# Nanobody design against a mycobacteriophage gene 61 protein

A tryptophan on a helix was the landmark of this site on the target, the gene 61 protein of a Mycobacterium phage. It belonged to a mostly helical surface that mixed hydrophobic and charged side chains.

Target sequence: MRRVLITGSRVWKDRTTVWDALADELHRSPYGLVVVHGGARGADDIADRWAWGMRQEGFNVTPELHRADWEWHGKKAGVLRNIEMVRAGADVCLAFPLGRSVGTRHCMREAQKAGIPVINFGDKP

Starting nanobody sequence: QLQLVESGGGLVQAGGSMRLSCAASRNISIFFKGWHRQAPGKQRELVAKIVYQFTFDADSVKGRFTISRDNTKNTVYLQMNSLKVEDTAVYYCAAGETFETDRYWGQGTQVTVSS

Modelled complex:
């Protein structure tokens, strides 16, 4: 199954951009799709809702949630979660940054270092 | 407001063919487009659908029914071949703009397959 890593702004609102990108990845993967995300608001939530909606429609789409452990790791939890998601592996990273989006751009950089292609649908650096 | 108007139903002999049409009142670049059917005393069941660019057929009609669309006419079709008496039902067109919204439904068109 094709693995798609989602990273993006917690204030991302444009559902259509996220959903169209995911649908294109599903089209490229006739055996199904794993949607890897961090469980945040914004882009992550939009992608998660899409994954569950497509499952309800009978498609082989599986959300894979990697929550940050804020209680255990404090302020570093987001960075550690991003590293964990990249280590889990992905065929592509779909990125939805707005403005500085430090966490999102960190995840994009980690993906690039791991050889994961990154497609940026949001603000440029 | 999206309105759906079915046409093409009627009486057909077993082994025959029929094409249903569903005209949408506006652009059908919508998420879900599909056909359901309901025989008397039975639950409504999915027959075929298009989700984005993906098509899906129910096992009961696989190889016999084909869903298609013509975006220039805002129309969805159901080509029904090798019809059987058990295909007798009211056929409903349905569409949805997203998977999070309620679907729009047509009023239905009767298909009767006689032996």
């Amino acid at each position: 199954m094709r693995r798609v890593l989602i990273t993006g702004s917690r204030v991302w609102k444009d559902r259509t951009t996220v959903w169209d990108a995911l649908a294109d990845e599903l089209h490229r993967s006739p055996y199904g799709l794993v949607v890897v995300h961090g469980g945040a608001r914004g882009a992550d939530d939009i992608a998660d809702r899409w994954a569950w909606g497509m499952r309800q429609e009978g498609f082989n789409v599986t959300p894979e949630l990697h929550r940050a452990d804020w209680e255990w790791h404090g302020k570093k939890a987001g960075v550690l979660r991003n590293i964990e998601m990249v280590r889990a592996g992905a065929d592509v990273c779909l990125a939805f940054p707005l403005g500085r989006s430090v966490g999102t751009r960190h995840c994009m950089r980690e993906a690039q270092k791991a050889g994961i292609p990154v497609i940026n649908f949001g603000d440029k650096p | 407001q999206l309105q759906l108007v079915e046409s093409g139903g009627g009486l057909v002999q077993a082994g025959g063919s029929m094409r249903l049409s569903c005209a949408a009142s506006r652009n059908i670049s919508i998420f879900f487009k599909g056909w359901h059917r309901q025989a008397p005393g039975k639950q409504r069941e999915l027959v075929a659908k298009i989700v984005y660019q993906f098509t899906f057929d129910a096992d009961s009609v696989k190889g016999r029914f084909t869903i298609s669309r013509d975006n220039t006419k805002n129309t969805v079709y159901l080509q029904m071949n090798s019809l059987k008496v058990e295909d007798t039902a009211v056929y409903y067109c349905a569409a949805g703009e997203t998977f999070e919204t309620d679907r729009y439904w047509g009023q239905g068109t009767q298909v009767t397959v006689s032996s």

Residues were numbered sequentially along each chain, without an antibody scheme. All structures and changes in binding described here were computed, and none was measured.

In the starting binder, Thr98 and Phe99 of CDR3 lay against target Trp19, while Val51, Tyr52 and Phe54 of CDR2 covered a patch around target Ala23, Met54 and Phe59. Binder Lys49 and Arg103 formed salt bridges with target Glu57, and binder Glu100 with target Arg15 and Arg49. Each variant carried replacements in the incumbent, the best nanobody up to that point.

Variant 1. Ser29Pro, Gln53Lys and Phe99Gly were made together. Ser29 in CDR1 had no stable contact, Gln53 in CDR2 grazed target Asp24 and His27, and Phe99 rested on target Trp19, Arg49, Trp50 and Gly53. Predicted affinity rose sharply, and this became the incumbent. The binder shifted, bringing its Ile30 against target Arg15 and Trp19 and its Phe31 against Trp19. Lys53 formed a salt bridge with target Asp20, Gly99 only brushed target Gln56, and Pro29 stayed out of contact. Binder Glu100 lost its salt bridges, and Tyr52 left target Met54. Removing the bulky ring may have let CDR1 reach the tryptophan, but no replacement was tested alone.

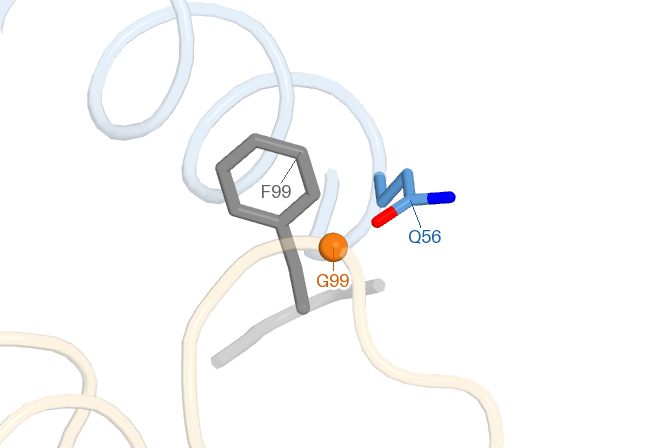
Phe99Gly near target Gln56, with the old binder laid onto the new pose, the old side chain gray, the new residue orange and the target blue. Only one of the repeated predictions is pictured each time, with dashes for its possible hydrogen bonds; the text follows the consensus of the predictions, so the two can differ.

Variant 2. Tyr52Trp and Thr98Ile accompanied Gly99Asp. Tyr52 had touched target Trp19 and Ala23 and hydrogen-bonded to Asp20, Thr98 had met target Trp19 and Arg49, and Gly99 had skimmed target Gln56. The predicted effect was negative, so the incumbent stayed. Trp52 kept the hydrogen bond and lay on target Thr16 and Trp19, Ile98 added target Trp50, and Asp99 paired with target Arg49. Binder Ile30, however, lost target Arg15 and Trp19, which may have outweighed those additions.

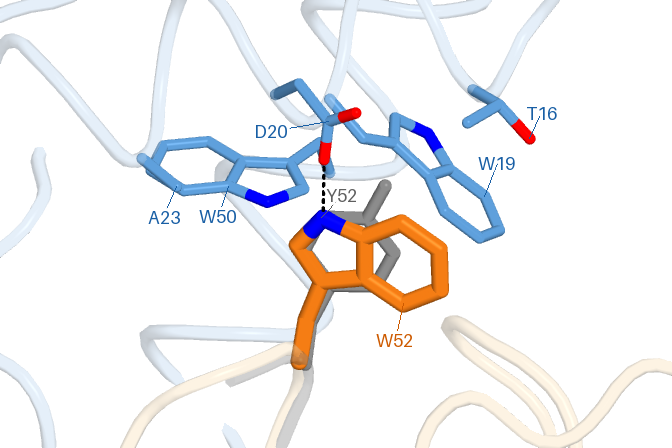
Tyr52Trp among target Thr16, Trp19, Asp20, Ala23 and Trp50.

Variant 3. Val51Ser altered a CDR2 residue seated against target Met54, Glu57 and Phe59. Predicted affinity fell steeply, and valine was retained. The binder could no longer be placed reliably on the target. A small polar serine was probably a poor substitute for branched hydrocarbon beside a methionine and a phenylalanine.

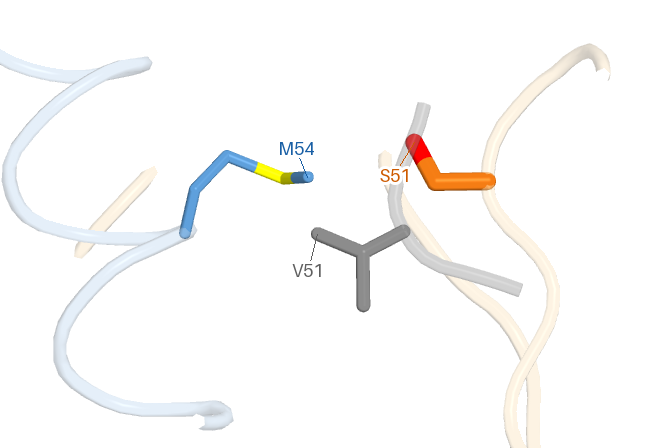
Val51Ser beside target Met54, with the old binder laid onto the new pose.

Variant 4. Phe31Met, Val51Met and Phe54Tyr came as a set. Phe31 had covered target Trp19, Gly53 and Met54; Val51 had met target Met54, Glu57 and Phe59; and Phe54 had spanned target Ala23, Leu26, His27, Met54 and Phe59. A large decrease in predicted affinity left the incumbent in place. No dependable pose emerged. The hydrophobic patch may have required particular shapes, though the blame could not be divided among the replacements.

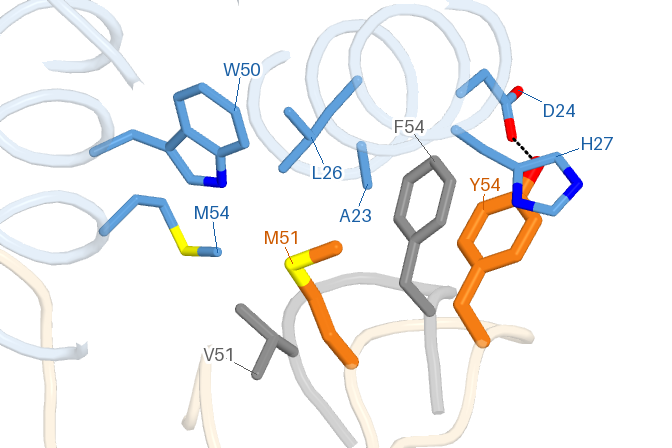
Phe54Tyr and Val51Met near target Ala23, Leu26, His27 and Met54, with the old binder laid onto the new pose.

Variant 5. Ile30Phe changed the CDR1 residue lying against target Arg15 and Trp19. Predicted affinity decreased, and isoleucine stayed. Phe30 found no lasting contact, and binder Glu97 lost a salt bridge with target Arg15. New hydrogen bonds, from binder Thr98 to the backbone of target Arg49 and from the backbone of binder Glu100 to target Gln56, did not compensate. The ring probably could not fit where isoleucine had.

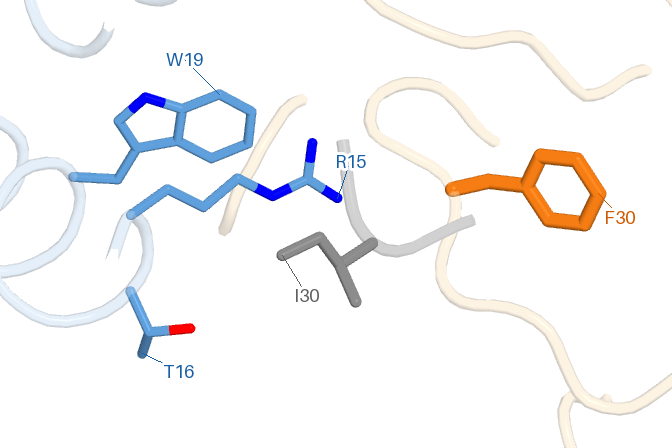
Ile30Phe with target Arg15, Thr16 and Trp19.

Variant 6. Tyr52Trp and Thr98Ile were combined with Phe56Val. Tyr52 had contacted target Trp19, Asp20 and Ala23, and Thr98 target Trp19 and Arg49, while Phe56 in CDR2 had no consistent partner. Predicted affinity increased slightly, and all three were carried forward. Val56 reached target Phe59, and Ile98 added target Trp50. Trp52 lay on target Thr16 and Trp19, hydrogen-bonding to Asp20 and the Trp19 backbone, while binder Ile30 lost target Arg15. Broader hydrophobic contact may have helped. Since this design differed from variant 2 at both binder positions 56 and 99, Val56 could not take sole credit.

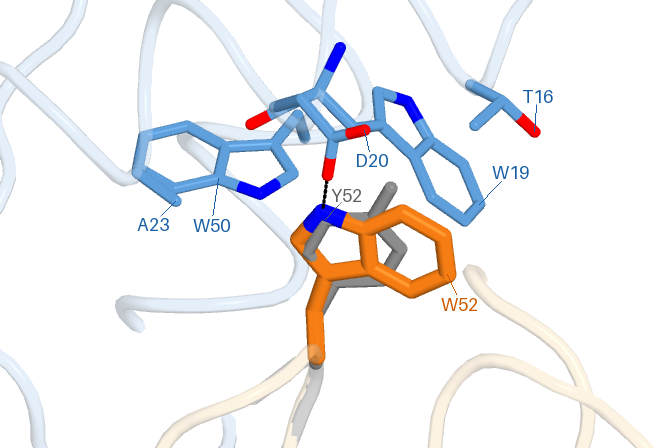
Tyr52Trp with target Thr16, Trp19, Asp20, Ala23 and Trp50.

Variant 7. Glu97Met replaced a CDR3 acid in marginal contact with target Arg15. Predicted affinity fell, and the incumbent stood. Met97 did not engage the target, and binder Ile30 lost target Trp19, although Phe31 gained target Trp50. The glutamate may have attracted the arginine from a distance or helped position the loops.

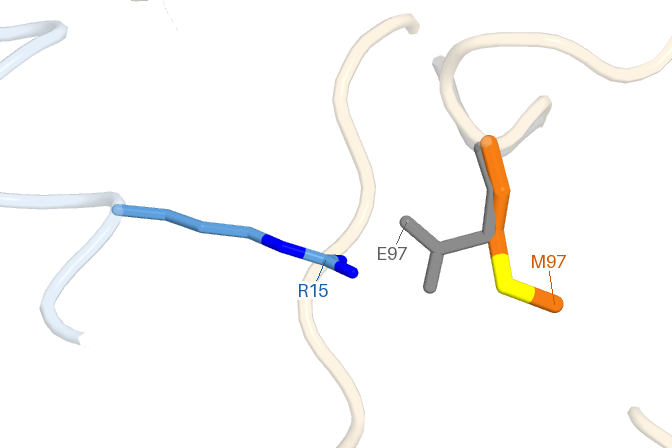
Glu97Met near target Arg15.

Variant 8. The replacements were Ile30Phe, Trp52Tyr and Thr55Ile. Ile30 had touched target Trp19, Trp52 had engaged target Thr16, Trp19 and Asp20, and Thr55 in CDR2 had no regular contact. The predicted effect was probably negative, and none was kept. Neither Phe30 nor Ile55 settled on the target. Tyr52 traded target Thr16 for Ala23 and lacked the bond to the Trp19 backbone. Weaker contact around that tryptophan was a plausible cause, despite gains elsewhere at target Trp50 and Gln56.

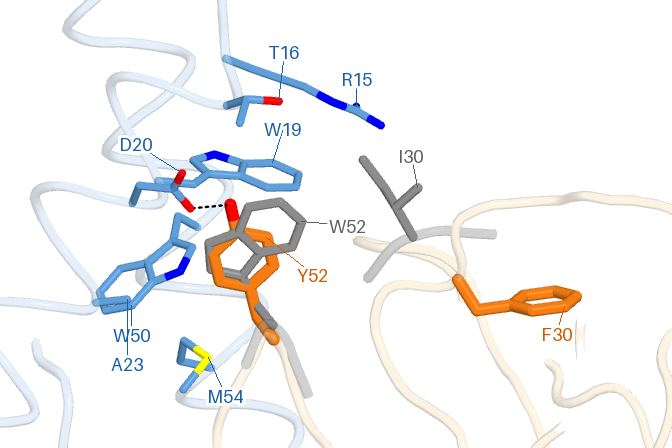
Trp52Tyr and Ile30Phe with target residues including Arg15, Thr16, Trp19, Asp20 and Ala23.

Variant 9. Val51Lys and Trp52Glu were joined by Arg103Ala. Val51 had sat against target Met54, Glu57 and Phe59, Trp52 against target Thr16, Trp19 and Asp20, and Arg103 of CDR3 had paired with target Glu57. Predicted affinity fell far below that of the incumbent, which remained. The pose was too uncertain to assign contacts. A charge in the hydrophobic patch, an acid near target Asp20 and a missing salt bridge could each have contributed.

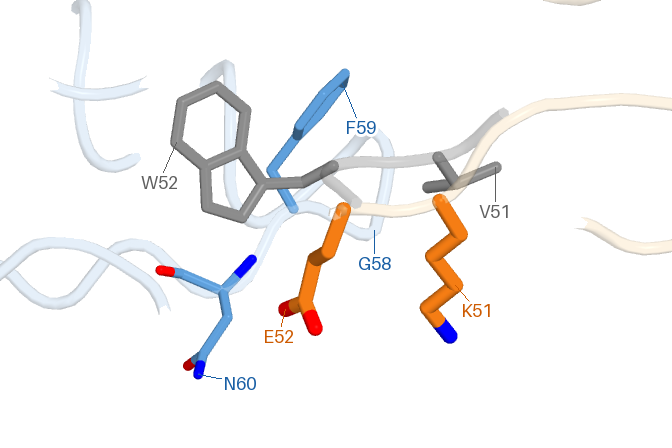
Trp52Glu and Val51Lys with target Gly58, Phe59 and Asn60, the old binder laid onto the new pose.

Variant 10. Phe31Tyr, Trp52Phe and Arg103Lys were tried together. Phe31 had covered target Trp19, Gly53 and Met54, Trp52 had met target Thr16, Trp19 and Asp20, and Arg103 had bridged to target Glu57. Predicted affinity decreased, and the set was dropped. Lys103 preserved the bridge, while Tyr31 kept target Trp19 but left Gly53 and Met54 and hydrogen-bonded to Thr16. Phe52 lay on target Trp19, Ala23, Trp50 and Met54 with no side-chain donor for Asp20, and binder Lys53 switched to target Asp24. Losing the bonds to Asp20 may have mattered, as may the separation of binder Ile30 from target Trp19 and of Ile98 from target Arg49.

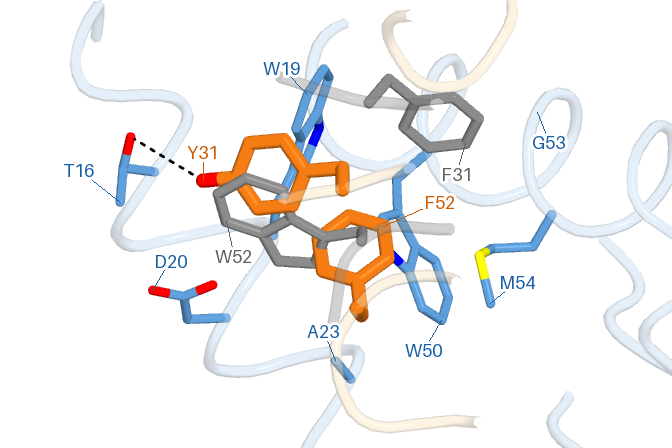
Trp52Phe and Phe31Tyr with target residues including Thr16, Trp19, Asp20, Trp50 and Met54.

Variant 11. Gly99Asp was made alone, at a CDR3 position that by then had no persistent contact. Predicted affinity was essentially unchanged, and glycine stayed. Asp99 formed a salt bridge with target Arg49, but binder Ile98 lost its contact with that arginine, so gain and loss may have cancelled.

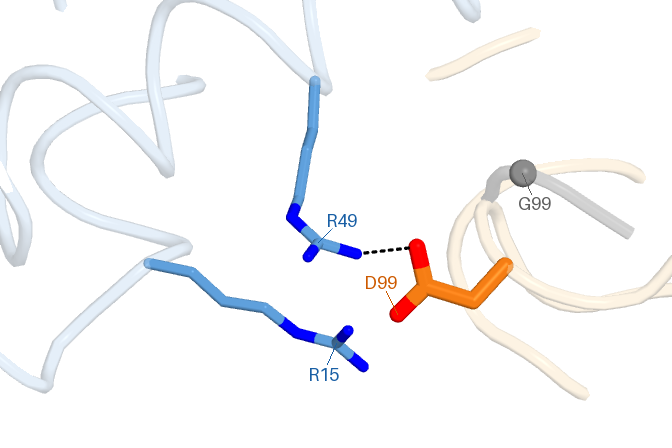
Gly99Asp with target Arg15 and Arg49.

Variant 12. Phe32Tyr added a hydroxyl to a CDR1 ring that leaned on target Glu57. The predicted effect was positive, making this the incumbent. Tyr32 leaned on the same glutamate, and the contacts did not explain the gain.

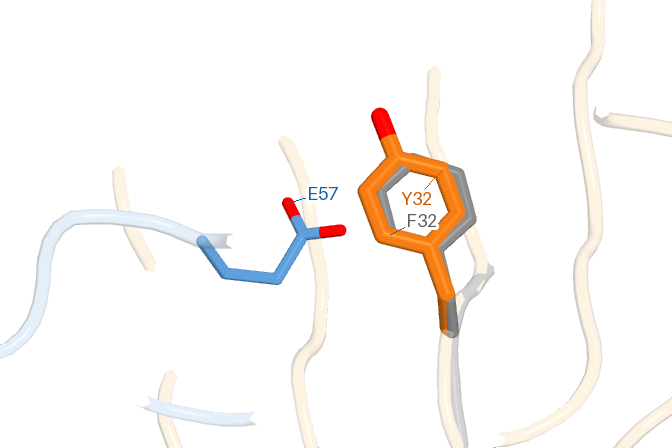
Phe32Tyr beside target Glu57.

Variant 13. Thr101His changed a CDR3 residue that brushed target Gln56. Predicted affinity held about level, and the incumbent was kept. His101 made no sustained contact, although binder Trp52 regained a hydrogen bond to the target Trp19 backbone that came and went between models. Position 101 appeared peripheral.

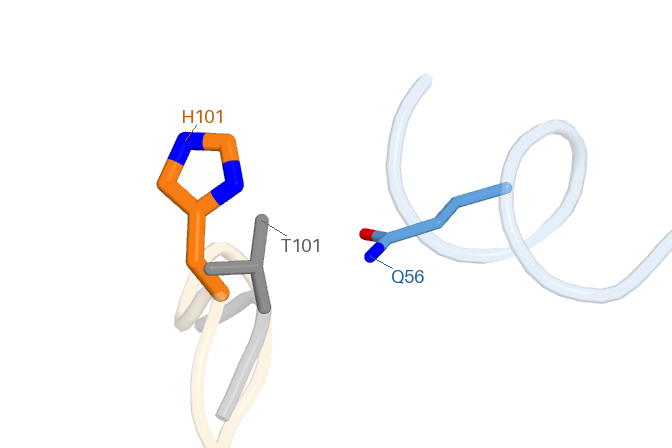
Thr101His near target Gln56.

Variant 14. Tyr32Phe, Trp52Tyr and Val56Ile were combined. Tyr32 had touched target Glu57, Trp52 target Thr16, Trp19 and Asp20, and Val56 target Phe59. The predicted effect was strongly negative, and none was adopted. Phe32 hardly reached target Glu57, Tyr52 again exchanged target Thr16 for Ala23, and Ile56 stayed on target Phe59. Binder Ile30 and Phe31 both lost target Trp19, and Lys49 lost its hydrogen bond to the target Glu57 backbone. Together these conservative replacements seemed to loosen both anchors, despite new contacts at target Trp50 and Gln56.

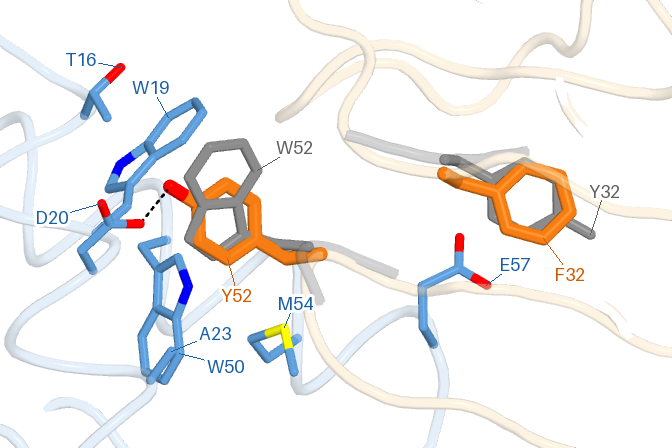
Trp52Tyr and Tyr32Phe with target residues including Thr16, Trp19, Asp20, Ala23 and Glu57.

The best design was variant 12, with predicted affinity far above the start and a confidently modelled interface. It carried Ser29Pro, Phe32Tyr, Tyr52Trp, Gln53Lys, Phe56Val, Thr98Ile and Phe99Gly.

Final sequence: QLQLVESGGGLVQAGGSMRLSCAASRNIPIFYKGWHRQAPGKQRELVAKIVWKFTVDADSVKGRFTISRDNTKNTVYLQMNSLKVEDTAVYYCAAGEIGETDRYWGQGTQVTVSS

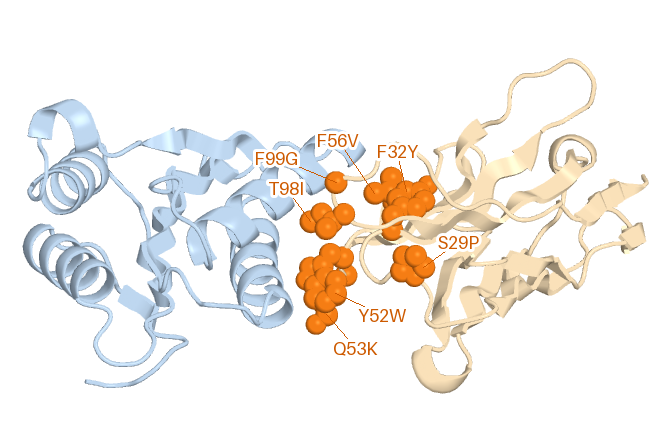
The final complex, with the target pale blue, the binder pale orange and side chains that differed from the start as orange spheres.

The predictions favored a binder that surrounded target Trp19 with branched aliphatic side chains, Ile30 and Ile98, and aromatic rings, Phe31 and Trp52. They favored hydrophobic cover for the patch around target Met54 and Phe59, supplied by binder Val51, Phe54 and Val56. Target Asp20 was met by a hydrogen-bond donor and a positive charge, binder Trp52 and Lys53, and target Glu57 by binder Lys49, Arg103 and Tyr32. Single replacements supported Ile30, Tyr32, Val51 and Glu97 in the binder, while the other preferences rested on combined changes or modelled contacts.

The predictions disfavored serine at binder position 51 most clearly, along with phenylalanine at 30, methionine at 97, and every combination that removed Trp52 or put a longer side chain at 51. Glycine and aspartate served about equally at 99, and added polar contacts brought no predicted gain in the variants where Ile30 came off target Trp19.